The surface this binder covers is mostly helical, a mix of nonpolar side chains and glutamates with loops along its edges. It belongs to a DUF7226 domain-containing protein from Cyanobacteriota. Nothing here has been tested at the bench: all structures and all changes in binding are computed.

The target sequence: MYRFTYFDDQIKSMLSDRNAFWDAELVQELSPVLETLKQCGEVEGASCGRKPGVTELVYELRGRSFQITYSVDVARKEIRFYEFKQMSHSIDWRTALEQDLHSGEEQPVYIPQIGDPYKFIRTVELIYCGINTPKDLGIAFGSGAKKDKDLARRGDYLGRPVIEIGLASRYQVEKQSASIYVLTERGQRIAQSNDLETRERLLAEALLGFYPIQMIIEETTYGDNALTKELIQEIISLVTLGDCGGSTVPRRASSLRALVNWVARYAGIPMRRGGDDGFQLYIPYIYGR

The starting design, a 63-residue minibinder: MDKEQEERDASILERKIERLAERGHPHAEELEELLEELEEAVENGSEDVEELMREILKLIRKR

Co-folded model of the target and the binder:
């Protein structure tokens, strides 16, 4: 059995004094995790990495209601906790992966070229306000393009991803060469929300319904793969049936990785990341002293 | 083209189909049949692998 130690008394109190710090959801979710760690010294879904000035691996496990950071000394049968965060709300990502699959009529699926989640939110807001043609979106995002066709192409870089995650649809206006974007019910809920946190949650739910992101998450949680650029590029090639231009696959993989990382942090998804140099855990009070 | 790549792709599709079947996807039985055909085609080096993958991916998105 492993002995628990703590970096400081605050962490010890938060993890030990359940009556003072744990709500019912935390009790249900974290108790079996701590018992598994105590018995086995490991738990499924933890990611790990190395930190400058720290010789042991540091593990991070993120659930629906918590995030813990710890190290494991197998020789001494000791686990040391460095960080505990109680999450006040989380998305039930397992249910989200099972319930929503955004229906798509066109093949191949469009993989976003943008990885900034806030551009999705901004695009939805613009469409809601009547800035709903490709050209107008291109102008609103400050494109330096001078020709209408180039402005429209830049705007489509924003509008097409919003369609693919189920926040908008495209409607061809009769006798016009340009189409317009129309928000879906989900898109309208984002645009009508009064605070950023609600908009972020609704976006994360929409991204969890996008099946290329679902595949990446499933391979790195239920499967044996680590989250790597190579896995993402392979999934892009698979879901586009090889039709994604070879020179754009690395850029789209980079964008998709950013979106997946954002969703995983937001929803507490314990993706397998491995222990290589592409991943670092930050423990601020260790370095900030 | 690459048998190792085709095996990895089939494994990715198998996991996705398993999750869809657990949710009661309306085409789960057909997807499972297509997956069996795909796995056999990959093992045998059949020319049908790409077409089977195309059929599976189309059916995954169909509600």

The binder meets the target with its first and third helices. Below, residues numbered up to 63 are the binder's, and higher numbers are the target's. Each variant is built on the current lead and compared with it, beginning with the starting design.

We start with Asp9Phe, in the first helix, and the predicted outcome is an improvement. Asp9 rests on the target's Leu238, with its negative charge close to that of Glu234. Phe9 keeps the leucine contact and also lies against Glu234 and Ser237. Removing repulsion and adding nonpolar surface probably both help. This becomes the current lead.

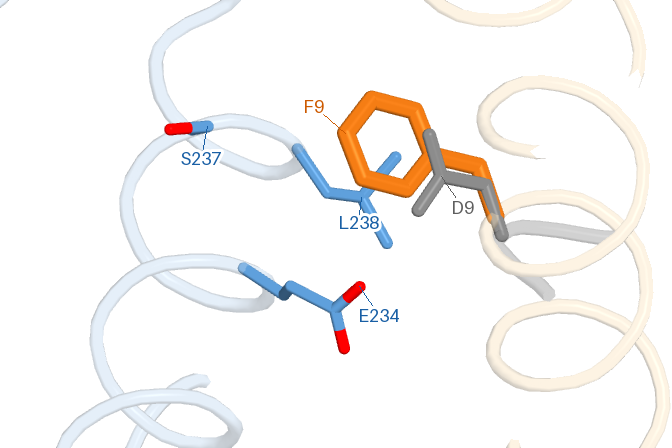
Asp9Phe beside the target's Glu234, Ser237 and Leu238, with the old side chain in gray, the new one in orange and target residues in blue. Here and below, any dashes link polar atoms that lie close in one sampled model; the description keeps to bonds found in a majority of the models.

In the modelled complex, the variant with Phe9Val and Arg61Glu binds far less favorably. It has no reliable placement, so its contacts are unknown. In the lead, Arg61 reaches from the third helix to the target's Gly104, Val109 and Tyr211, and forms a salt bridge with Glu164. Reversing that charge is a plausible problem, but so is shrinking Phe9.

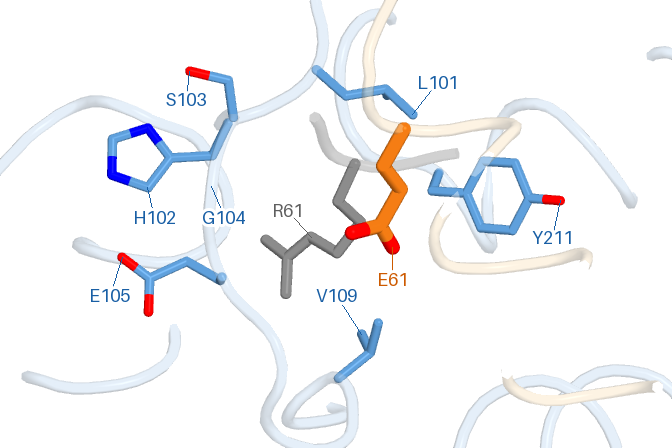
Arg61Glu with the target's Gly104, Val109 and Tyr211.

With Arg61Trp alone, predicted binding appears greatly diminished. Tryptophan spreads along the target loop from His102 to Val109 and still touches Tyr211, but the Glu164 salt bridge and a backbone hydrogen bond to Gly104 disappear. Bulk seems a poor substitute for those polar interactions.

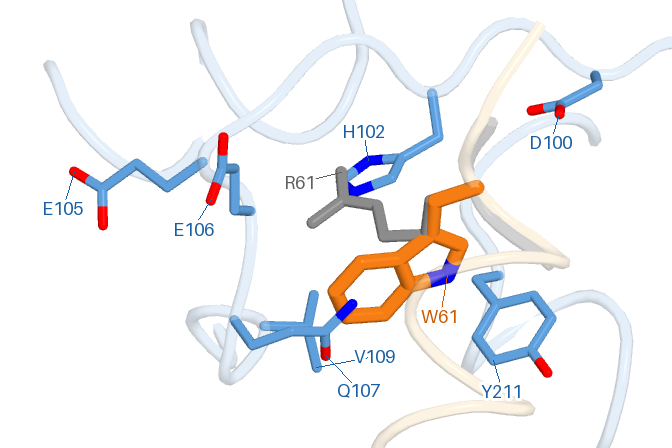
Arg61Trp with the target's His102, Glu106, Gln107, Val109 and Tyr211.

Two edits go into the first helix together, Lys16Phe and Arg19Phe, and binding is predicted to improve. Lys16 gives up a hydrogen bond to Gln214 and a salt bridge to Glu218, while Phe16 settles against Tyr211, Gln214 and Met215. Arg19 gives up its links to Glu98 and Tyr222, while Phe19 rests on Leu97 and Glu218. Burying aromatic rings may be worth more here than charge pairs that compete with water. The pair joins the current lead, with the credit undivided.

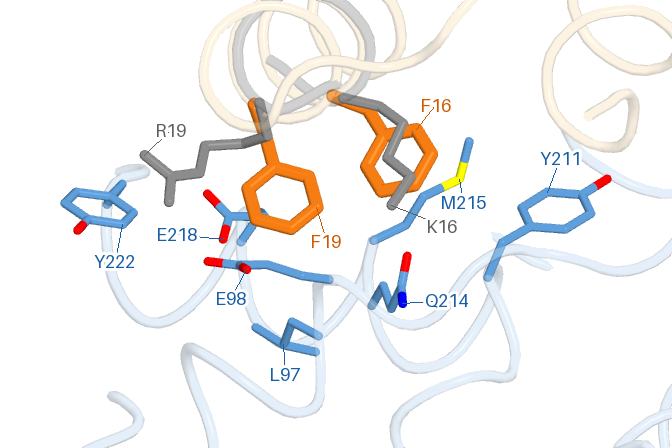
Lys16Phe and Arg19Phe among the target's Leu97, Glu98, Tyr211, Gln214, Met215 and Glu218.

The variant carrying Ile12Val and Phe19Thr is computed to bind much less well, and the model cannot place it with confidence. In the lead, Ile12 nestles among the target's Glu219, Glu234 and Leu238. Both edits shrink a side chain at the interface, so lost packing is a reasonable guess.

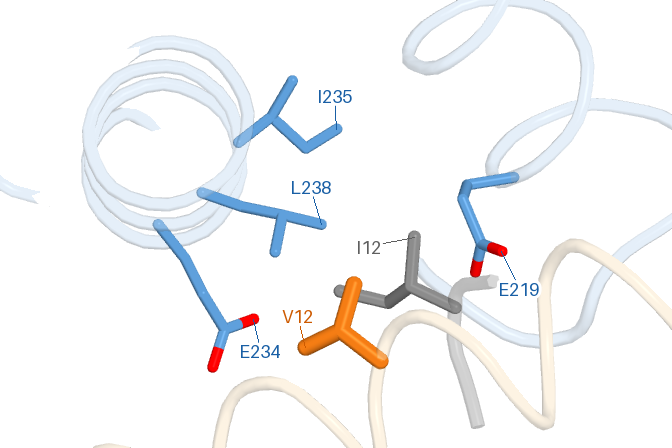
Ile12Val with the target's Glu219, Glu234, Ile235 and Leu238.

With Phe9Asp and Ile12Met, modelled binding appears weaker. The restored aspartate touches only Leu238, and Met12 trades Glu234 for Ile235. The decline fits the earlier preference for phenylalanine at position 9, leaving methionine's own effect unresolved.

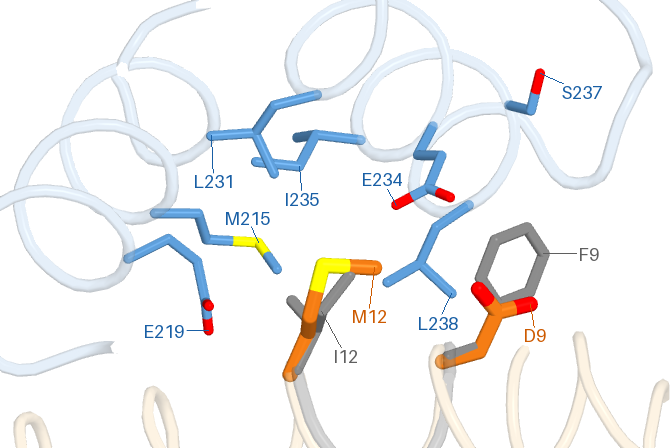
Ile12Met and Phe9Asp with the target's Glu219, Glu234, Ile235, Ser237 and Leu238.

Next comes Arg15Lys, in the first helix, and the predicted outcome is a decline. Both residues form a salt bridge with the target's Glu219, but arginine also lies against Glu218, Glu219 and Gly223. Charge alone seems insufficient, perhaps because lysine lacks arginine's broad, flat end.

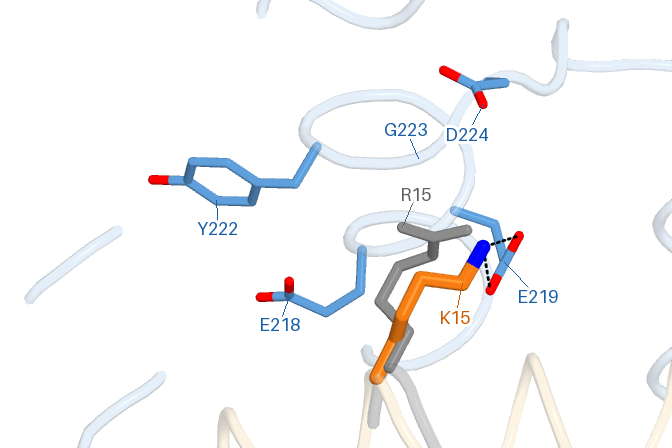
Arg15Lys with the target's Glu218, Glu219, Tyr222 and Gly223.

In the model, the Phe16Met and Leu57Gln variant binds far less favorably. Met16 holds on to Tyr211 but loses Gln214 and Met215. In the third helix, Leu57 sits among Tyr211, Val239 and Leu241. Glutamine loses the latter two and hydrogen bonds to Tyr211 and the backbone of Leu238. Those bonds apparently cannot repay the packing lost across both sites.

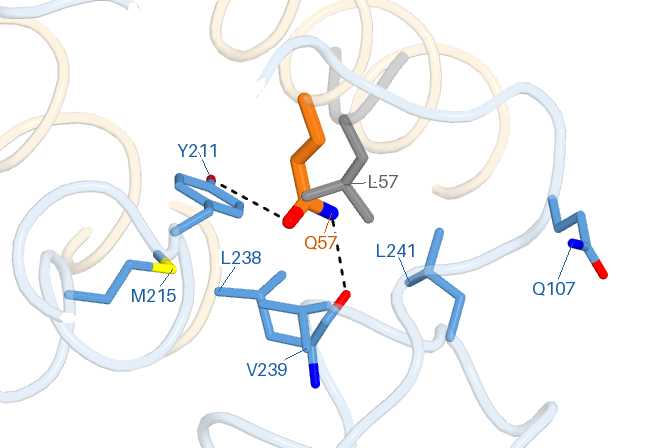
Leu57Gln with the target's Tyr211, Leu238, Val239 and Leu241.

In the presence of Phe16Arg, predicted binding falls sharply. Arginine recovers the hydrogen bond to Gln214 and the salt bridge to Glu218 that lysine once made. But it leaves the target's Tyr211, as do the binder's Leu57 and Ile60. This suggests that Phe16 supports a nonpolar cluster spanning both contacting helices.

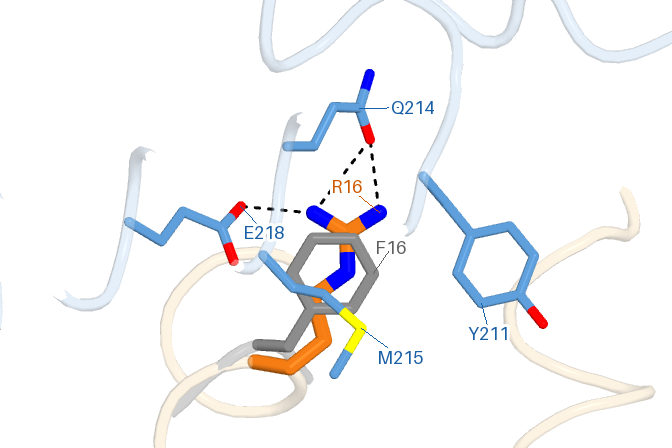
Phe16Arg with the target's Tyr211, Gln214, Met215 and Glu218.

Further along the first helix, the edits are Glu22Arg and Arg23Thr, and the expected result is stronger binding. Glu22 has no lasting contact in the lead, whereas Arg22 forms a salt bridge with the target's Glu218. Thr23 still touches Glu98 but forfeits arginine's salt bridge to it. Positive charge may be better placed at 22, though neither edit is tried alone. Both enter the current lead.

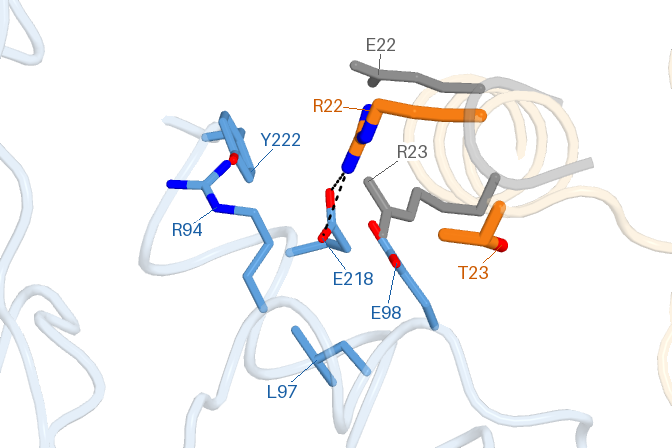
Arg23Thr and Glu22Arg with the target's Leu97, Glu98, Glu218 and Tyr222.

The variant with Glu39Arg and Lys58Ala is modelled to bind about as well as the current lead. Position 39, in the second helix, makes no lasting target contact with either residue, and position 58 only grazes Gln107 before and after. The lead stays as it is.

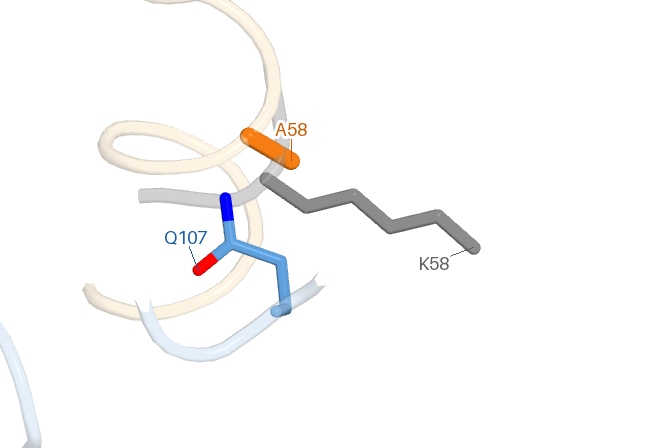
Lys58Ala beside the target's Gln107.

With Phe19Leu and Ile60Ser, computed binding appears much weaker. Leu19 touches the same target residues as phenylalanine: Leu97, Gln214 and Glu218. Ser60, in the third helix, loses isoleucine's contact with Tyr211. That is the more visible loss, but the smaller leucine could matter too.

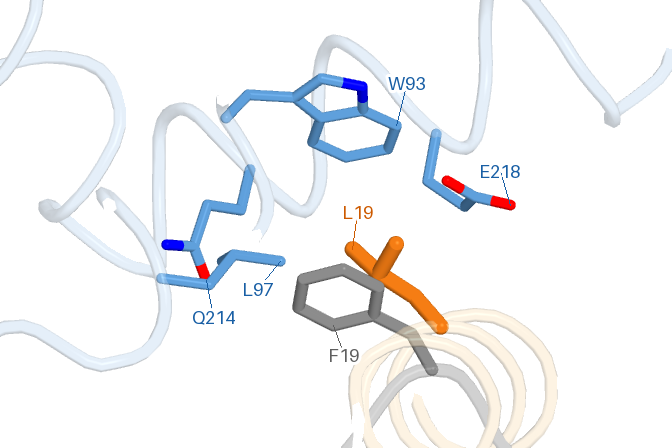
Phe19Leu with the target's Trp93, Leu97, Gln214 and Glu218.

The same positions take Phe19Ile and Ile60Phe, and the predicted outcome is a steep decline. The binder shifts on the target, carrying position 19 over to Glu219 and Gly223, and position 60 from Tyr211 to Met215. Both residues remain hydrophobic, so shape probably matters at one or both sites.

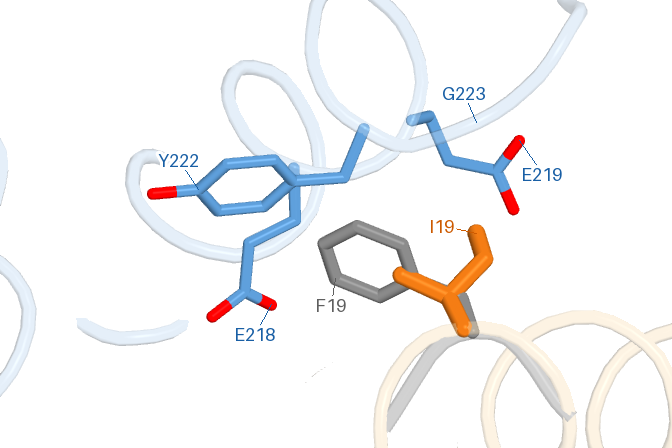
Phe19Ile with the target's Glu218, Glu219, Tyr222 and Gly223, the old binder laid onto the new pose.

In the modelled complex, the Arg15Ala and Arg63Leu variant binds less favorably. Alanine only brushes Glu218 and Glu219, losing the salt bridge and the contacts with Tyr222 and Gly223. At the binder's tail, where arginine skims Ser103, leucine lies against Leu101, His102 and Ser103. Any gain there seems too small to offset losing Arg15.

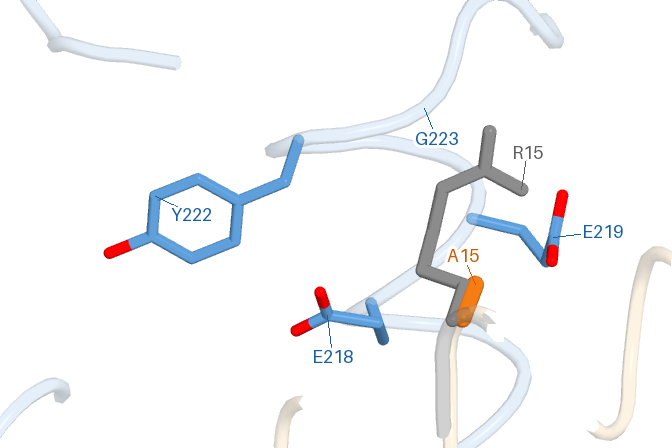
Arg15Ala with the target's Glu218, Glu219, Tyr222 and Gly223.

With Asn44Ala, predicted binding appears essentially unaffected. Neither side chain at this second-helix position keeps contact with the target, and the edit is not carried forward.

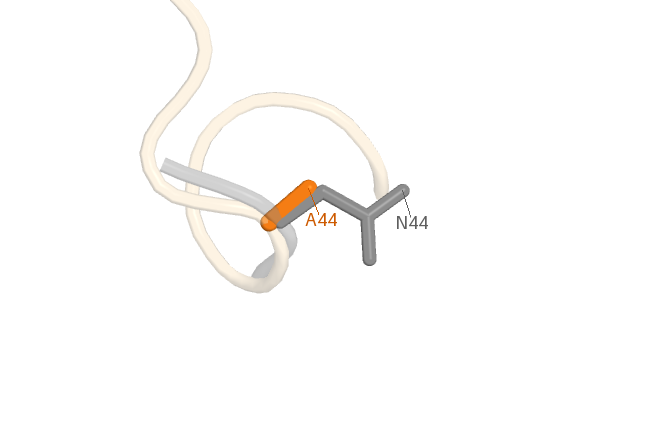
Asn44Ala, with no target residue close enough to be drawn.

Back in the third helix, the edit is Arg61Met, and the model predicts a decline. Methionine keeps Tyr211 but loses Gly104, Val109, the Glu164 salt bridge and a hydrogen bond to the Glu106 backbone. As with tryptophan, the missing charged tip is a likely cause.

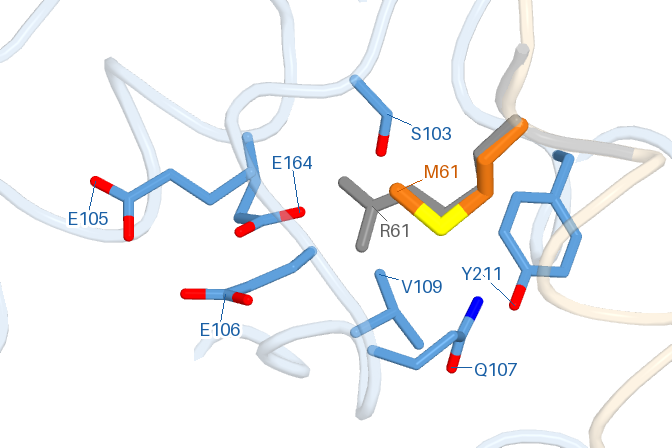
Arg61Met with the target's Glu106, Val109, Glu164 and Tyr211.

The variant with Phe16Asn and Arg63Ile is computed to bind far less well. Asn16 touches only Met215, leaving Tyr211 and Gln214, and Ile63 makes no lasting contact. Since Arg63 contributes so little contact, the lost ring is the likelier explanation, in keeping with Phe16Arg.

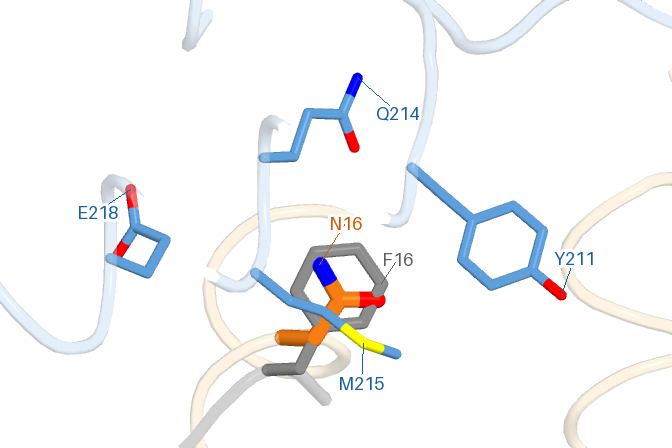
Phe16Asn with the target's Tyr211, Gln214, Met215 and Glu218.

The best design overall combines Asp9Phe, Lys16Phe, Arg19Phe, Glu22Arg and Arg23Thr. It is predicted to bind far better than the starting design, and the model is confident of its interface.

Its sequence: MDKEQEERFASILERFIEFLARTGHPHAEELEELLEELEEAVENGSEDVEELMREILKLIRKR

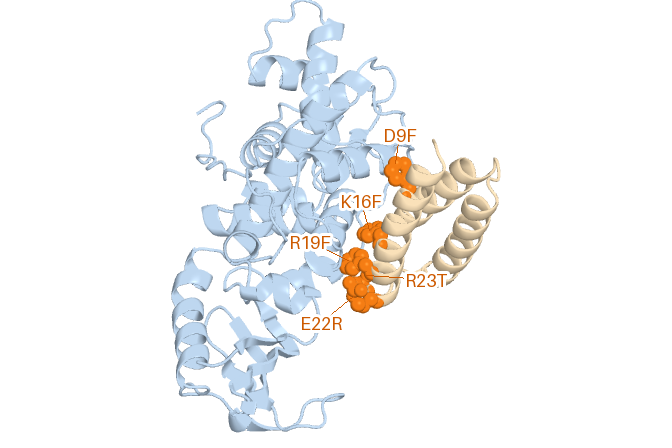
The whole final complex, with the target in pale blue, the binder in pale orange and the side chains that differ from the start as orange spheres.

For this target, the predictions favor a well-fitted nonpolar center bordered by arginines. On the binder's first helix, that means phenylalanine at 9 over the target's Leu238, and at 16 against Tyr211 and Met215. They also favor keeping Ile12 by Leu238, Phe19 by Leu97, and Leu57 and Ile60 around Tyr211, though these are only ever changed alongside other edits. Arginine is preferred at 15, facing Glu219, and at 61, reaching Glu164 and the nearby loop. Arg22 facing Glu218 is favored in combination with Thr23.

The predictions argue against placing an acid beside the target's Glu234, trading the packing around Tyr211 for polar bonds, and shrinking or reshaping the central side chains. They also disfavor replacing Arg15 even with lysine, or Arg61 with a hydrophobic residue. Binder positions 39, 44 and 58, which scarcely meet the target if at all, appear to tolerate the changes tried without offering any gain.